Shaping a nanobody against a GNAT family protein

This site on a GNAT family protein from Actinomycetes mixes exposed hydrophobic side chains with acidic and basic ones. A binder has to cover the oily surfaces without burying nearby charges unpaired. All structures and binding effects described here are computed predictions, not laboratory measurements.

Target sequence: MAPITVRPIHADEWERVRELRLRAVQDPVAAMAFVDSVEHTTALPDMFWRDRAAGGSDDAGDAATARQFITEDGSGTWIGTATGLRERAGDDDFEGRPVHVDGCAVVGVYVAPEHRGHGVVGALVDAIGAWAAAPVRLTVHARNARAIRGYEKAGFTVVGDEFPGTLGPTLDMRRS

Starting nanobody (VHH): EVQLVESGGGLVQAGGSLRLSCVASGIRLSRLYLAWYRQPPGNERDWVATIEYIRTYYADSVKGRFTVSRDNAKNTLYLQMNSLEPEDTATYYCWDFYGDIWGQGTLVTVSS

Computed backbone of the complex, before any changes:
């Protein structure tokens, strides 16, 4: 396994956060998770990206409910990302469903095509779980068999019934 | 068919407040990744605020004065606008990133 580094982003890395989002929205394999356009993404002002990066960075305070992690290769190129969102029992999740148990949702998963299948997702999820000190879950399109298999390799299992999510029929997966 | 309908605009004096609503039909709002934009008279449409998952983001010109929120039971996105200034005069639109769907807009006029 080639050496990779997993770490949270820093607030001052907002330009790299923007660049990685642009790569993700142009990647046809990632399209199901990132239904945004290159045009809209490039039209967002610098301040949007600064706020997004700061809110998910290692510079965020104790009240922060999000943390974005990235993976770097040996040259410092960002090759993958995922974001943890803290969940509290009694709140709604981002799909508007009630949260029953404290936990952490994993969102915004992207791995560069040449690095898929090499444990990057697992490494990102491990870092998120350590940060959250809580069980992790995610949602995935029910027809995305490739992503489901990849999450299963990272230790997730499908839980519960299919539900109508933002991008269509959706499954919850949880890592025990 | 999915539609977004804005309301709550009107005439208000500088320093005042308004609350805008955006009601979705044909889809649950909680399934949307949502933003507010505004178009001042004779100008281009400007980004105002976004709600992404549980995170919120604001343009510098409105930060600290405007708050975006979502009420999933009412299928409604809100924009609370406080300390309004004449430069806030615009037609306000809600927008869904995933569906690329715009509402028809609601006019806010802030008098000096």
């Amino acid at each position: 396994m080639a050496p990779i580094t997993v770490r949270p982003i820093h607030a001052d890395e907002w330009e790299r956060v923007r660049e990685l989002r642009l790569r993700a929205v142009q990647d046809p394999v990632a399209a199901m998770a990132f239904v945004d356009s290159v045009e809209h993404t490039t039209a967002l002002p610098d301040m949007f990206w600064r706020d997004r990066a700061a809110g998910g960075s290692d510079d965020a305070g104790d009240a922060a409910t999000a943390r974005q992690f990235i993976t770097e290769d040996g040259s410092g190129t960002w090759i993958g990302t995922a974001t943890g969102l803290r969940e509290r029992a009694g709140d709604d999740d981002f799909e508007g469903r009630p949260v029953h148990v404290d936990g952490c949702a994993v969102v915004g998963v992207y791995v560069a095509p040449e690095h898929r299948g090499h444990g990057v997702v697992g490494a990102l999820v491990d870092a998120i779980g350590a940060w959250a000190a809580a069980p992790v879950r995610l949602t995935v399109h029910a027809r995305n068999a490739r992503a489901i298999r990849g999450y299963e390799k990272a230790g997730f299992t499908v839980v519960g019934d299919e539900f109508p999510g933002t991008l269509g029929p959706t499954l919850d997966m949880r890592r025990s | 068919e999915v539609q977004l309908v804005e309301s709550g605009g009107g005439l208000v004096q500088a320093g005042g407040s308004l609350r805008l609503s955006c009601v979705a039909s044909g889809i649950r709002l909680s399934r949307l990744y949502l933003a507010w934009y505004r178009q001042p008279p004779g100008n281009e449409r400007d980004w105002v605020a976004t709600i992404e998952y549980i995170r919120t983001y604001y343009a510098d010109s409105v930060k600290g004065r405007f708050t975006v929120s979502r009420d999933n039971a009412k299928n409604t996105l809100y924009l609370q606008m406080n300390s309004l200034e004449p430069e806030d005069t615009a037609t306000y639109y809600c927008w869904d990133f995933y569906g690329d769907i715009w509402g028809q807009g609601t006019l806010v006029t802030v008098s000096s």

Numbering is sequential along each chain and follows no antibody scheme. Residues belong to the nanobody unless marked as the target's. Each variant is made from, and compared with, the best design so far, called the template.

1. Q: What do R55D and Y57V in CDR2 do? A: The pair is computed to be strongly unfavorable. In the template, R55 hydrogen-bonds to the backbone of target R52 and touches target A66, while Y57 lies against target F48, D51 and R52. The variant cannot be placed reliably, and either the charge reversal or the lost ring could be responsible.

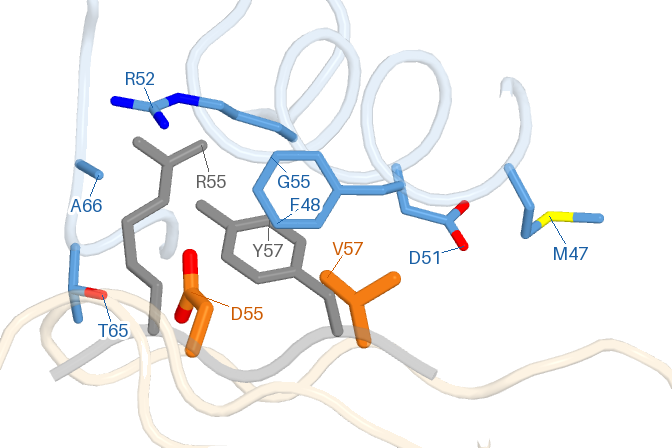
R55D and Y57V near target F48, D51, R52 and A66, with old side chains gray, new ones orange and target residues blue. Here and below, any dashes link polar atoms that lie close in one sampled model; the discussion ignores those that don't recur across predictions.

2. Q: How does E52D in CDR2 fare with F97Y in CDR3? A: The computed effect is very unfavorable. E52 forms salt bridges with target R21 and R52, and F97 rests on target H40. No dependable pose emerges, but the shorter aspartate may struggle to reach the arginines.

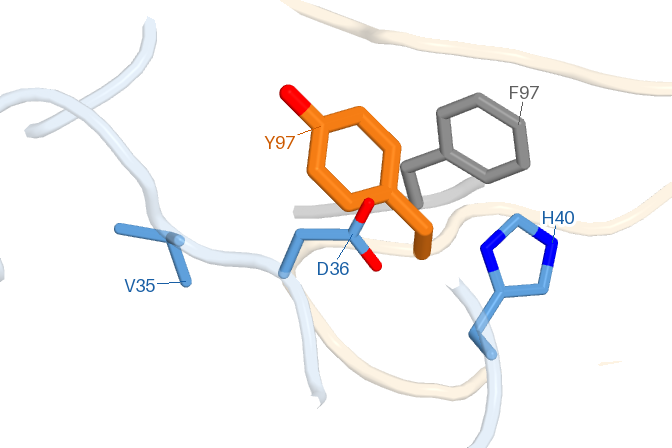
F97Y, overlaid on the template's pose, beside target V35, D36 and H40.

3. Q: What follows from Y53W and I54W in CDR2? A: These replacements are computed to be highly unfavorable. Y53 sits among target L85, F94 and V107, and I54 also meets target L85. The variant's placement is uncertain; adjacent tryptophans may be too bulky for this hydrophobic patch.

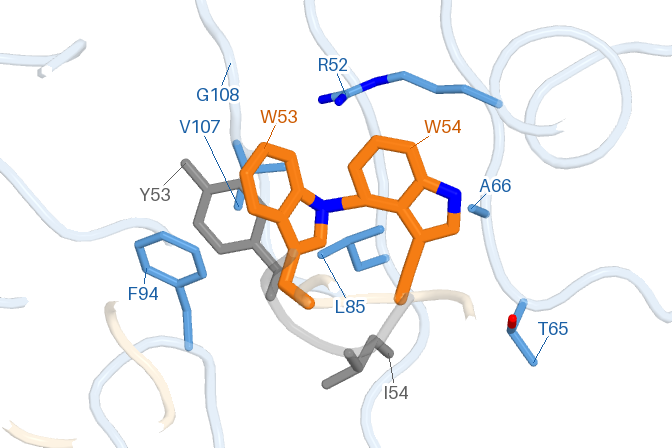
Y53W and I54W with target L85, F94 and V107.

4. Q: What does S30I in CDR1 do alone? A: It is computed to be strongly unfavorable. S30 touches target E95 and hydrogen-bonds to its backbone. Isoleucine's side chain cannot form such a bond, and this spot may prefer something small and polar, though there is no trustworthy pose to confirm it.

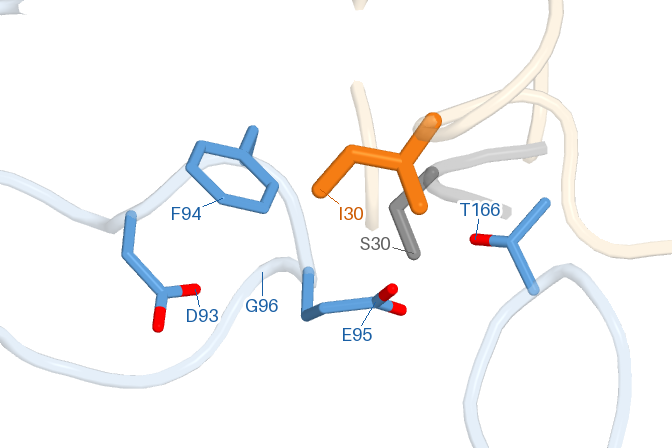
S30I near target F94, E95 and T166.

5. Q: What about S30Y in CDR1 with E52Q in CDR2? A: The prediction is very unfavorable. A large ring replaces the serine beside target E95, and neutral glutamine cannot form salt bridges with target R21 and R52. The new contacts are uncertain, and either replacement could account for the result.

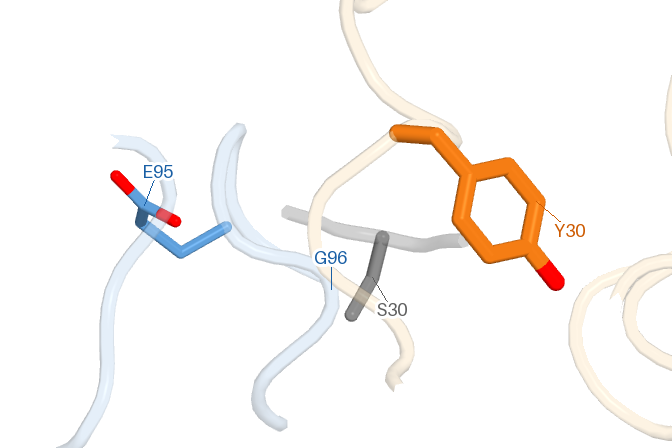
S30Y beside target E95 and G96.

6. Q: How do Y57V in CDR2 and F97Y in CDR3 combine? A: Together they are computed to be highly unfavorable, with no convincing pose. Valine removes the ring lying on target F48, D51 and R52, while tyrosine adds a hydroxyl to the ring by target H40. Neither is tested alone, so their shares are unknown.

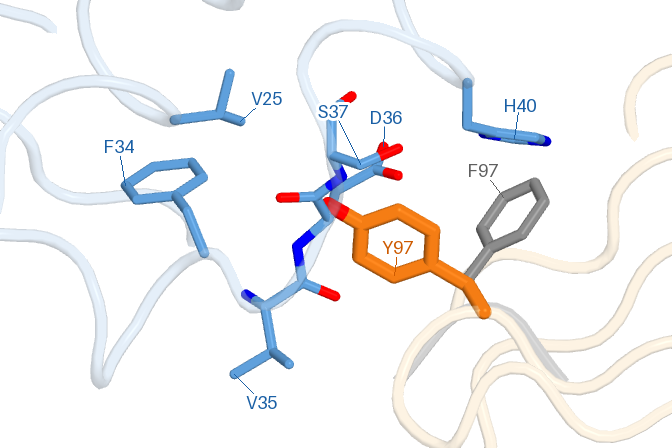
F97Y, superimposed on the template's pose, near target V35, D36, S37 and H40.

7. Q: What comes of T50S and I54L in CDR2? A: This variant is computed to be unfavorable. T50 contacts target F48, and I54 contacts target L85. Both replacements remove branching next to the backbone, so shape may matter, although the resulting complex is too uncertain to show how.

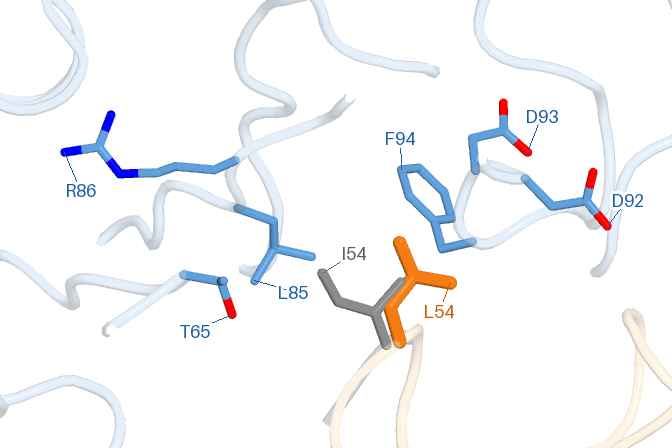
I54L with target L85 and F94.

8. Q: What is the effect of R28I in CDR1? A: It is computed to be favorable, and the variant becomes the template. Neither arginine nor isoleucine keeps a lasting contact with the target here, so the contacts do not explain the gain.

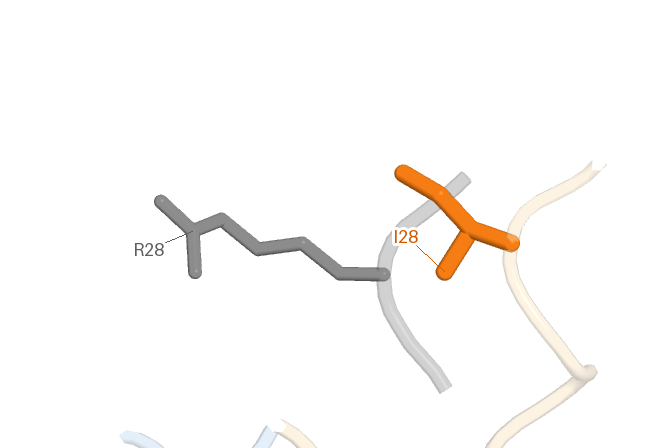
R28I, with no target residue near enough to draw.

9. Q: How does S30N in CDR1 fare with Y98A in CDR3? A: The pair is computed to be strongly favorable, and both are carried forward. S30 only grazes target T166 in the template, whereas N30 rests against it. A98 gives up the tyrosine's contacts with target V35 and L167, and the backbone of R31 gains a hydrogen bond to target T166. CDR1 may settle more closely, but neither replacement can take sole credit.

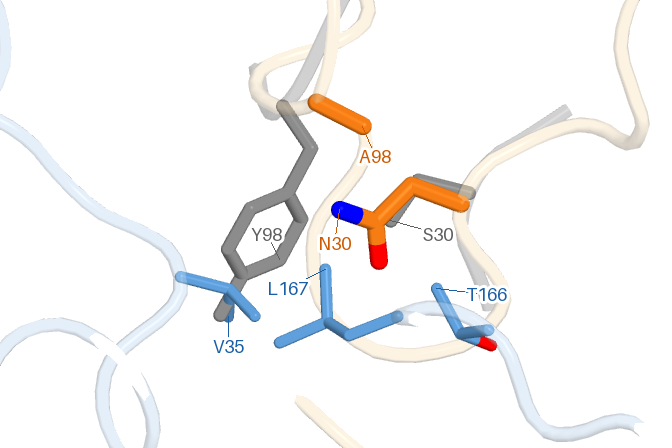
S30N and Y98A with target V35, T166 and L167.

10. Q: What happens with Y33S in CDR1 and T50G in CDR2? A: The computed result is unfavorable. S33 keeps a hydrogen bond to target D36 but loses the ring's packing against target V35, D36 and H40, and G50 no longer reaches target F48. E52 also comes close to the like charge of target D36. Lost hydrophobic cover is a plausible cause.

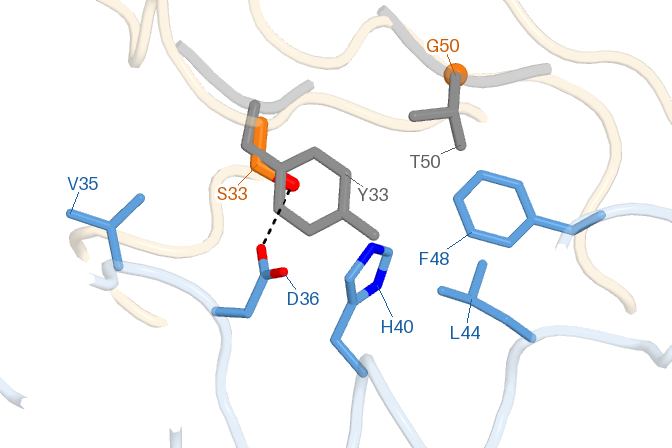
Y33S and T50G near target V35, D36, H40 and F48.

11. Q: What do R31D in CDR1 and I54E in CDR2 bring? A: They are computed to be very unfavorable. R31 has a salt bridge with target E95 and hydrogen bonds to target E95, P164 and T166, while I54 covers target L85 and F94. No reliable pose results. Acidic side chains probably suit neither an acidic neighbor nor an oily patch.

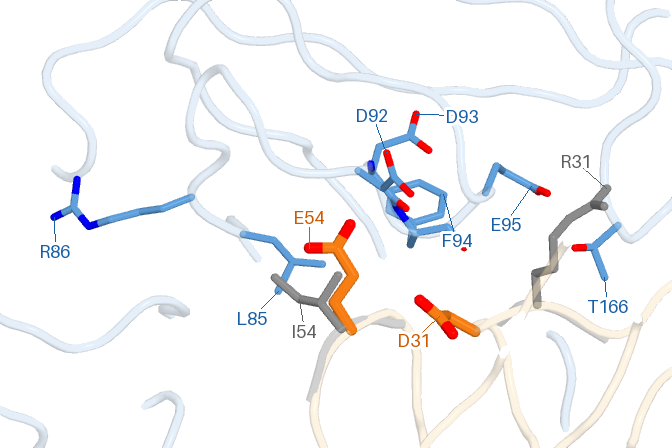
R31D and I54E, overlaid on the template's pose, with target L85, F94, E95 and T166.

12. Q: How does the design respond to L32I in CDR1 and Y57F in CDR2? A: This combination is computed to be favorable and becomes the template. I32 keeps leucine's contacts with target V35, F94 and T166 and adds target L167. F57 still lies against target F48, D51 and R52, suggesting that the hydroxyl is dispensable. R55 also gains contact with target L85.

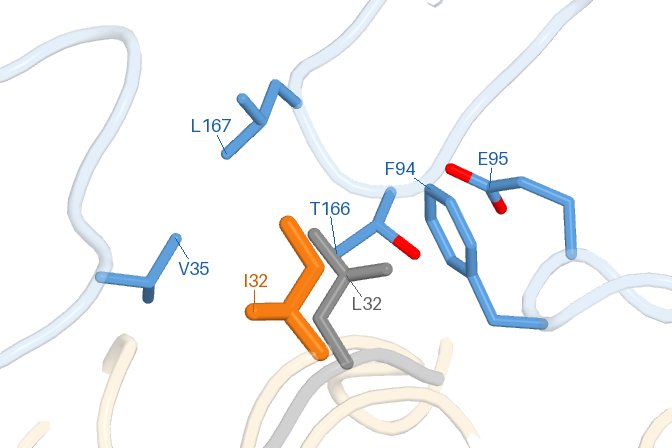
L32I among target V35, F94, T166 and L167.

13. Q: What follows from I32N in CDR1 and Y53V in CDR2? A: The computed effect is strongly unfavorable. N32 loses contact with target T166 and L167, and V53 keeps target F94 but loses target L85 and V107. The salt bridge from E52 to target R21 also disappears. A polar residue and a shorter one seem to cover these surfaces poorly.

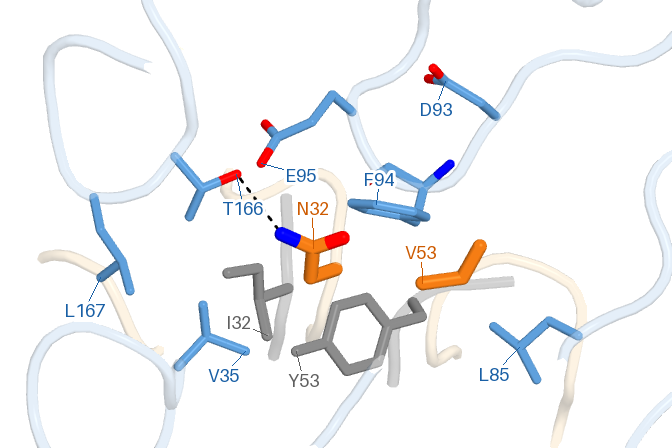
I32N and Y53V with target V35, L85, F94, T166 and L167.

14. Q: What about I32H and Y33R in CDR1? A: They are computed to be highly unfavorable. The pose shifts, and H32 holds none of isoleucine's contacts. R33 forms a salt bridge with target D36 but sits near target R21 and R52, while E52 loses its bridge to target R21. Repulsion and lost packing probably outweigh the new pairing.

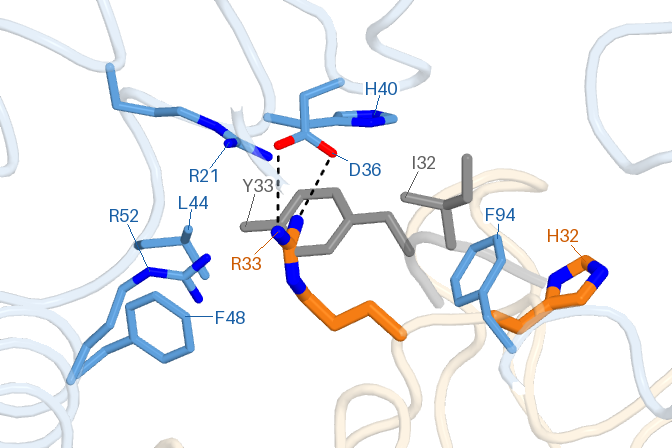
I32H and Y33R near target R21, D36, R52 and F94.

15. Q: How do F57R and Y58W in CDR2 fare? A: The prediction is strongly unfavorable. F57 covers target F48, D51 and R52, whereas Y58 only brushes target D51. The variant has no well-defined placement. Losing the ring at 57 may be the cost, as in the Y57V variants, but the tryptophan could also contribute.

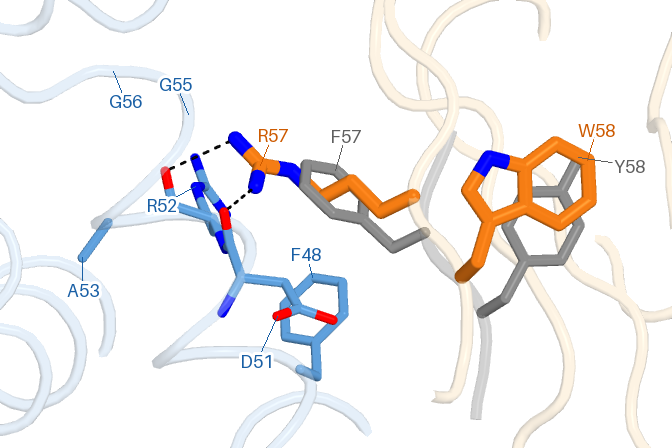
F57R and Y58W beside target F48, D51 and R52.

16. Q: What comes of I32P in CDR1 with F97A in CDR3? A: The pair is computed to be roughly neutral, and the template stays. P32 keeps target V35 and T166 but loses target F94 and L167. F97 lies against target V35, D36, S37 and H40, while A97 merely skims target V35. R55 also loses its hydrogen bond to target R52. The contacts do not explain why these losses cost so little.

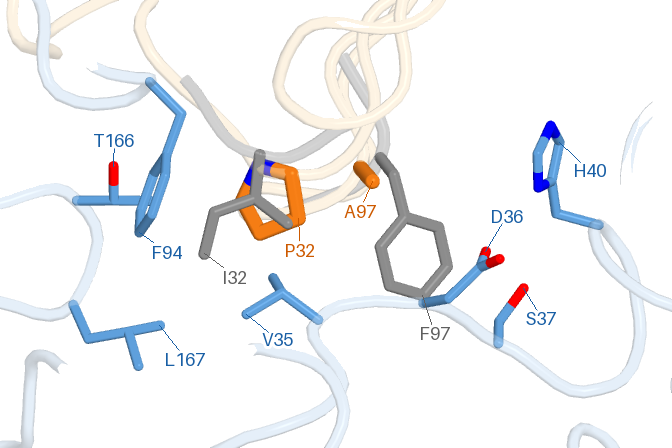
I32P and F97A with target V35, H40, F94 and T166.

17. Q: What happens when F97A in CDR3 accompanies Y33L in CDR1? A: This variant is computed to be favorable and becomes the template. Y33 contacts target D36 and H40, whereas L33 contacts target V35 and D36, and A97 retains only target V35. R31 takes over contact with target F94 from I32. The smaller nonpolar pair may fit better around target V35, though the separate contributions are unknown.

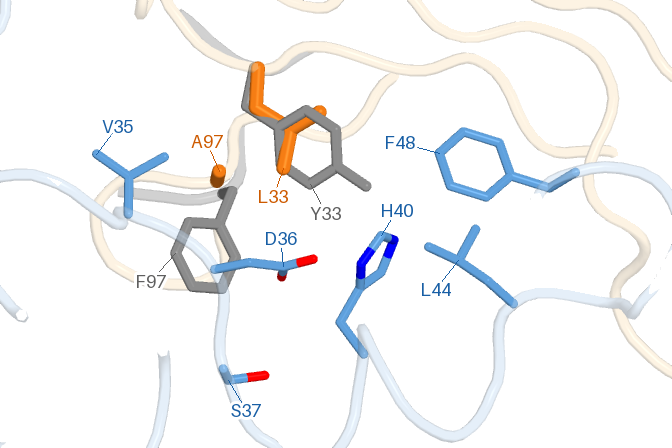
Y33L and F97A near target V35, D36 and H40.

18. Q: What do R31N in CDR1 and R55T in CDR2 do? A: They are computed to be unfavorable. N31 still touches target F94 and hydrogen-bonds to target E95 and T166, but the salt bridge to target E95 is gone. T55 loses the hydrogen bond to target R52's backbone and scarcely reaches target A66 and L85. Charge at 31, reach at 55, or both may matter.

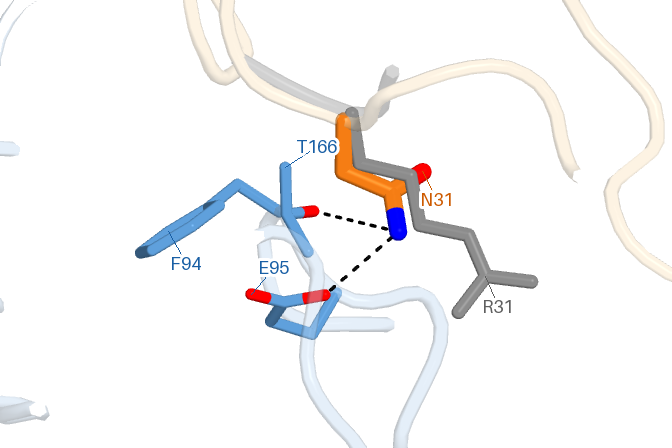
R31N with target F94, E95 and T166.

The best design is variant 17, which carries R28I, S30N, L32I, Y33L, Y57F, F97A and Y98A. It is computed to be far more favorable than the start, and its interface is predicted with confidence.

Final sequence: EVQLVESGGGLVQAGGSLRLSCVASGIILNRILLAWYRQPPGNERDWVATIEYIRTFYADSVKGRFTVSRDNAKNTLYLQMNSLEPEDTATYYCWDAAGDIWGQGTLVTVSS

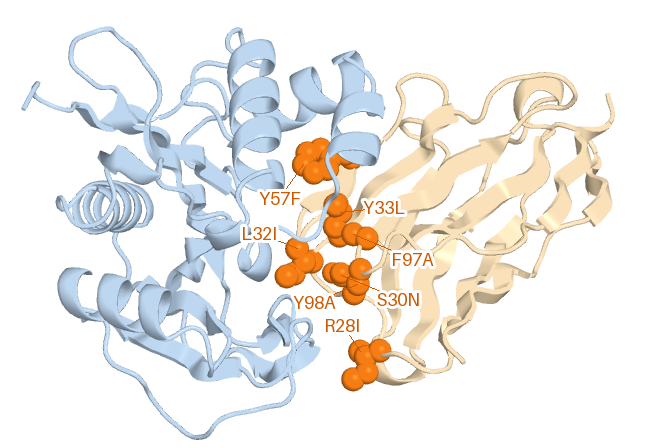
The final complex, with the target pale blue, the nanobody pale orange and side chains that differ from the start as orange spheres.

For this target, the predictions favor a CDR2 that combines charge pairing with hydrophobic cover. Glutamate at 52 pairs with target R21 and R52, tyrosine at 53 and isoleucine at 54 cover target L85 and F94, and threonine at 50 and an aromatic ring at 57 meet target F48. Arginine at 55 reaches the backbone of target R52. Untested positions add support: W47 lies on target F48, Y37 and W95 meet target H40, and K63 pairs with target D51.

In CDR1, the predictions favor a small polar residue at 30, arginine at 31 beside target E95, and aliphatic residues at 32 and 33 around target V35. In CDR3, alanine suffices at 97 and 98 in the combinations tried.

Most replacements come in pairs, so these preferences are inferences. With that caution, the predictions argue against acids at 31, 54 and 55, arginine at 33 near the target's arginines, larger hydrophobic residues at 30, paired tryptophans at 53 and 54, a shorter or neutral side chain at 52, and removing the rings at 53 and 57.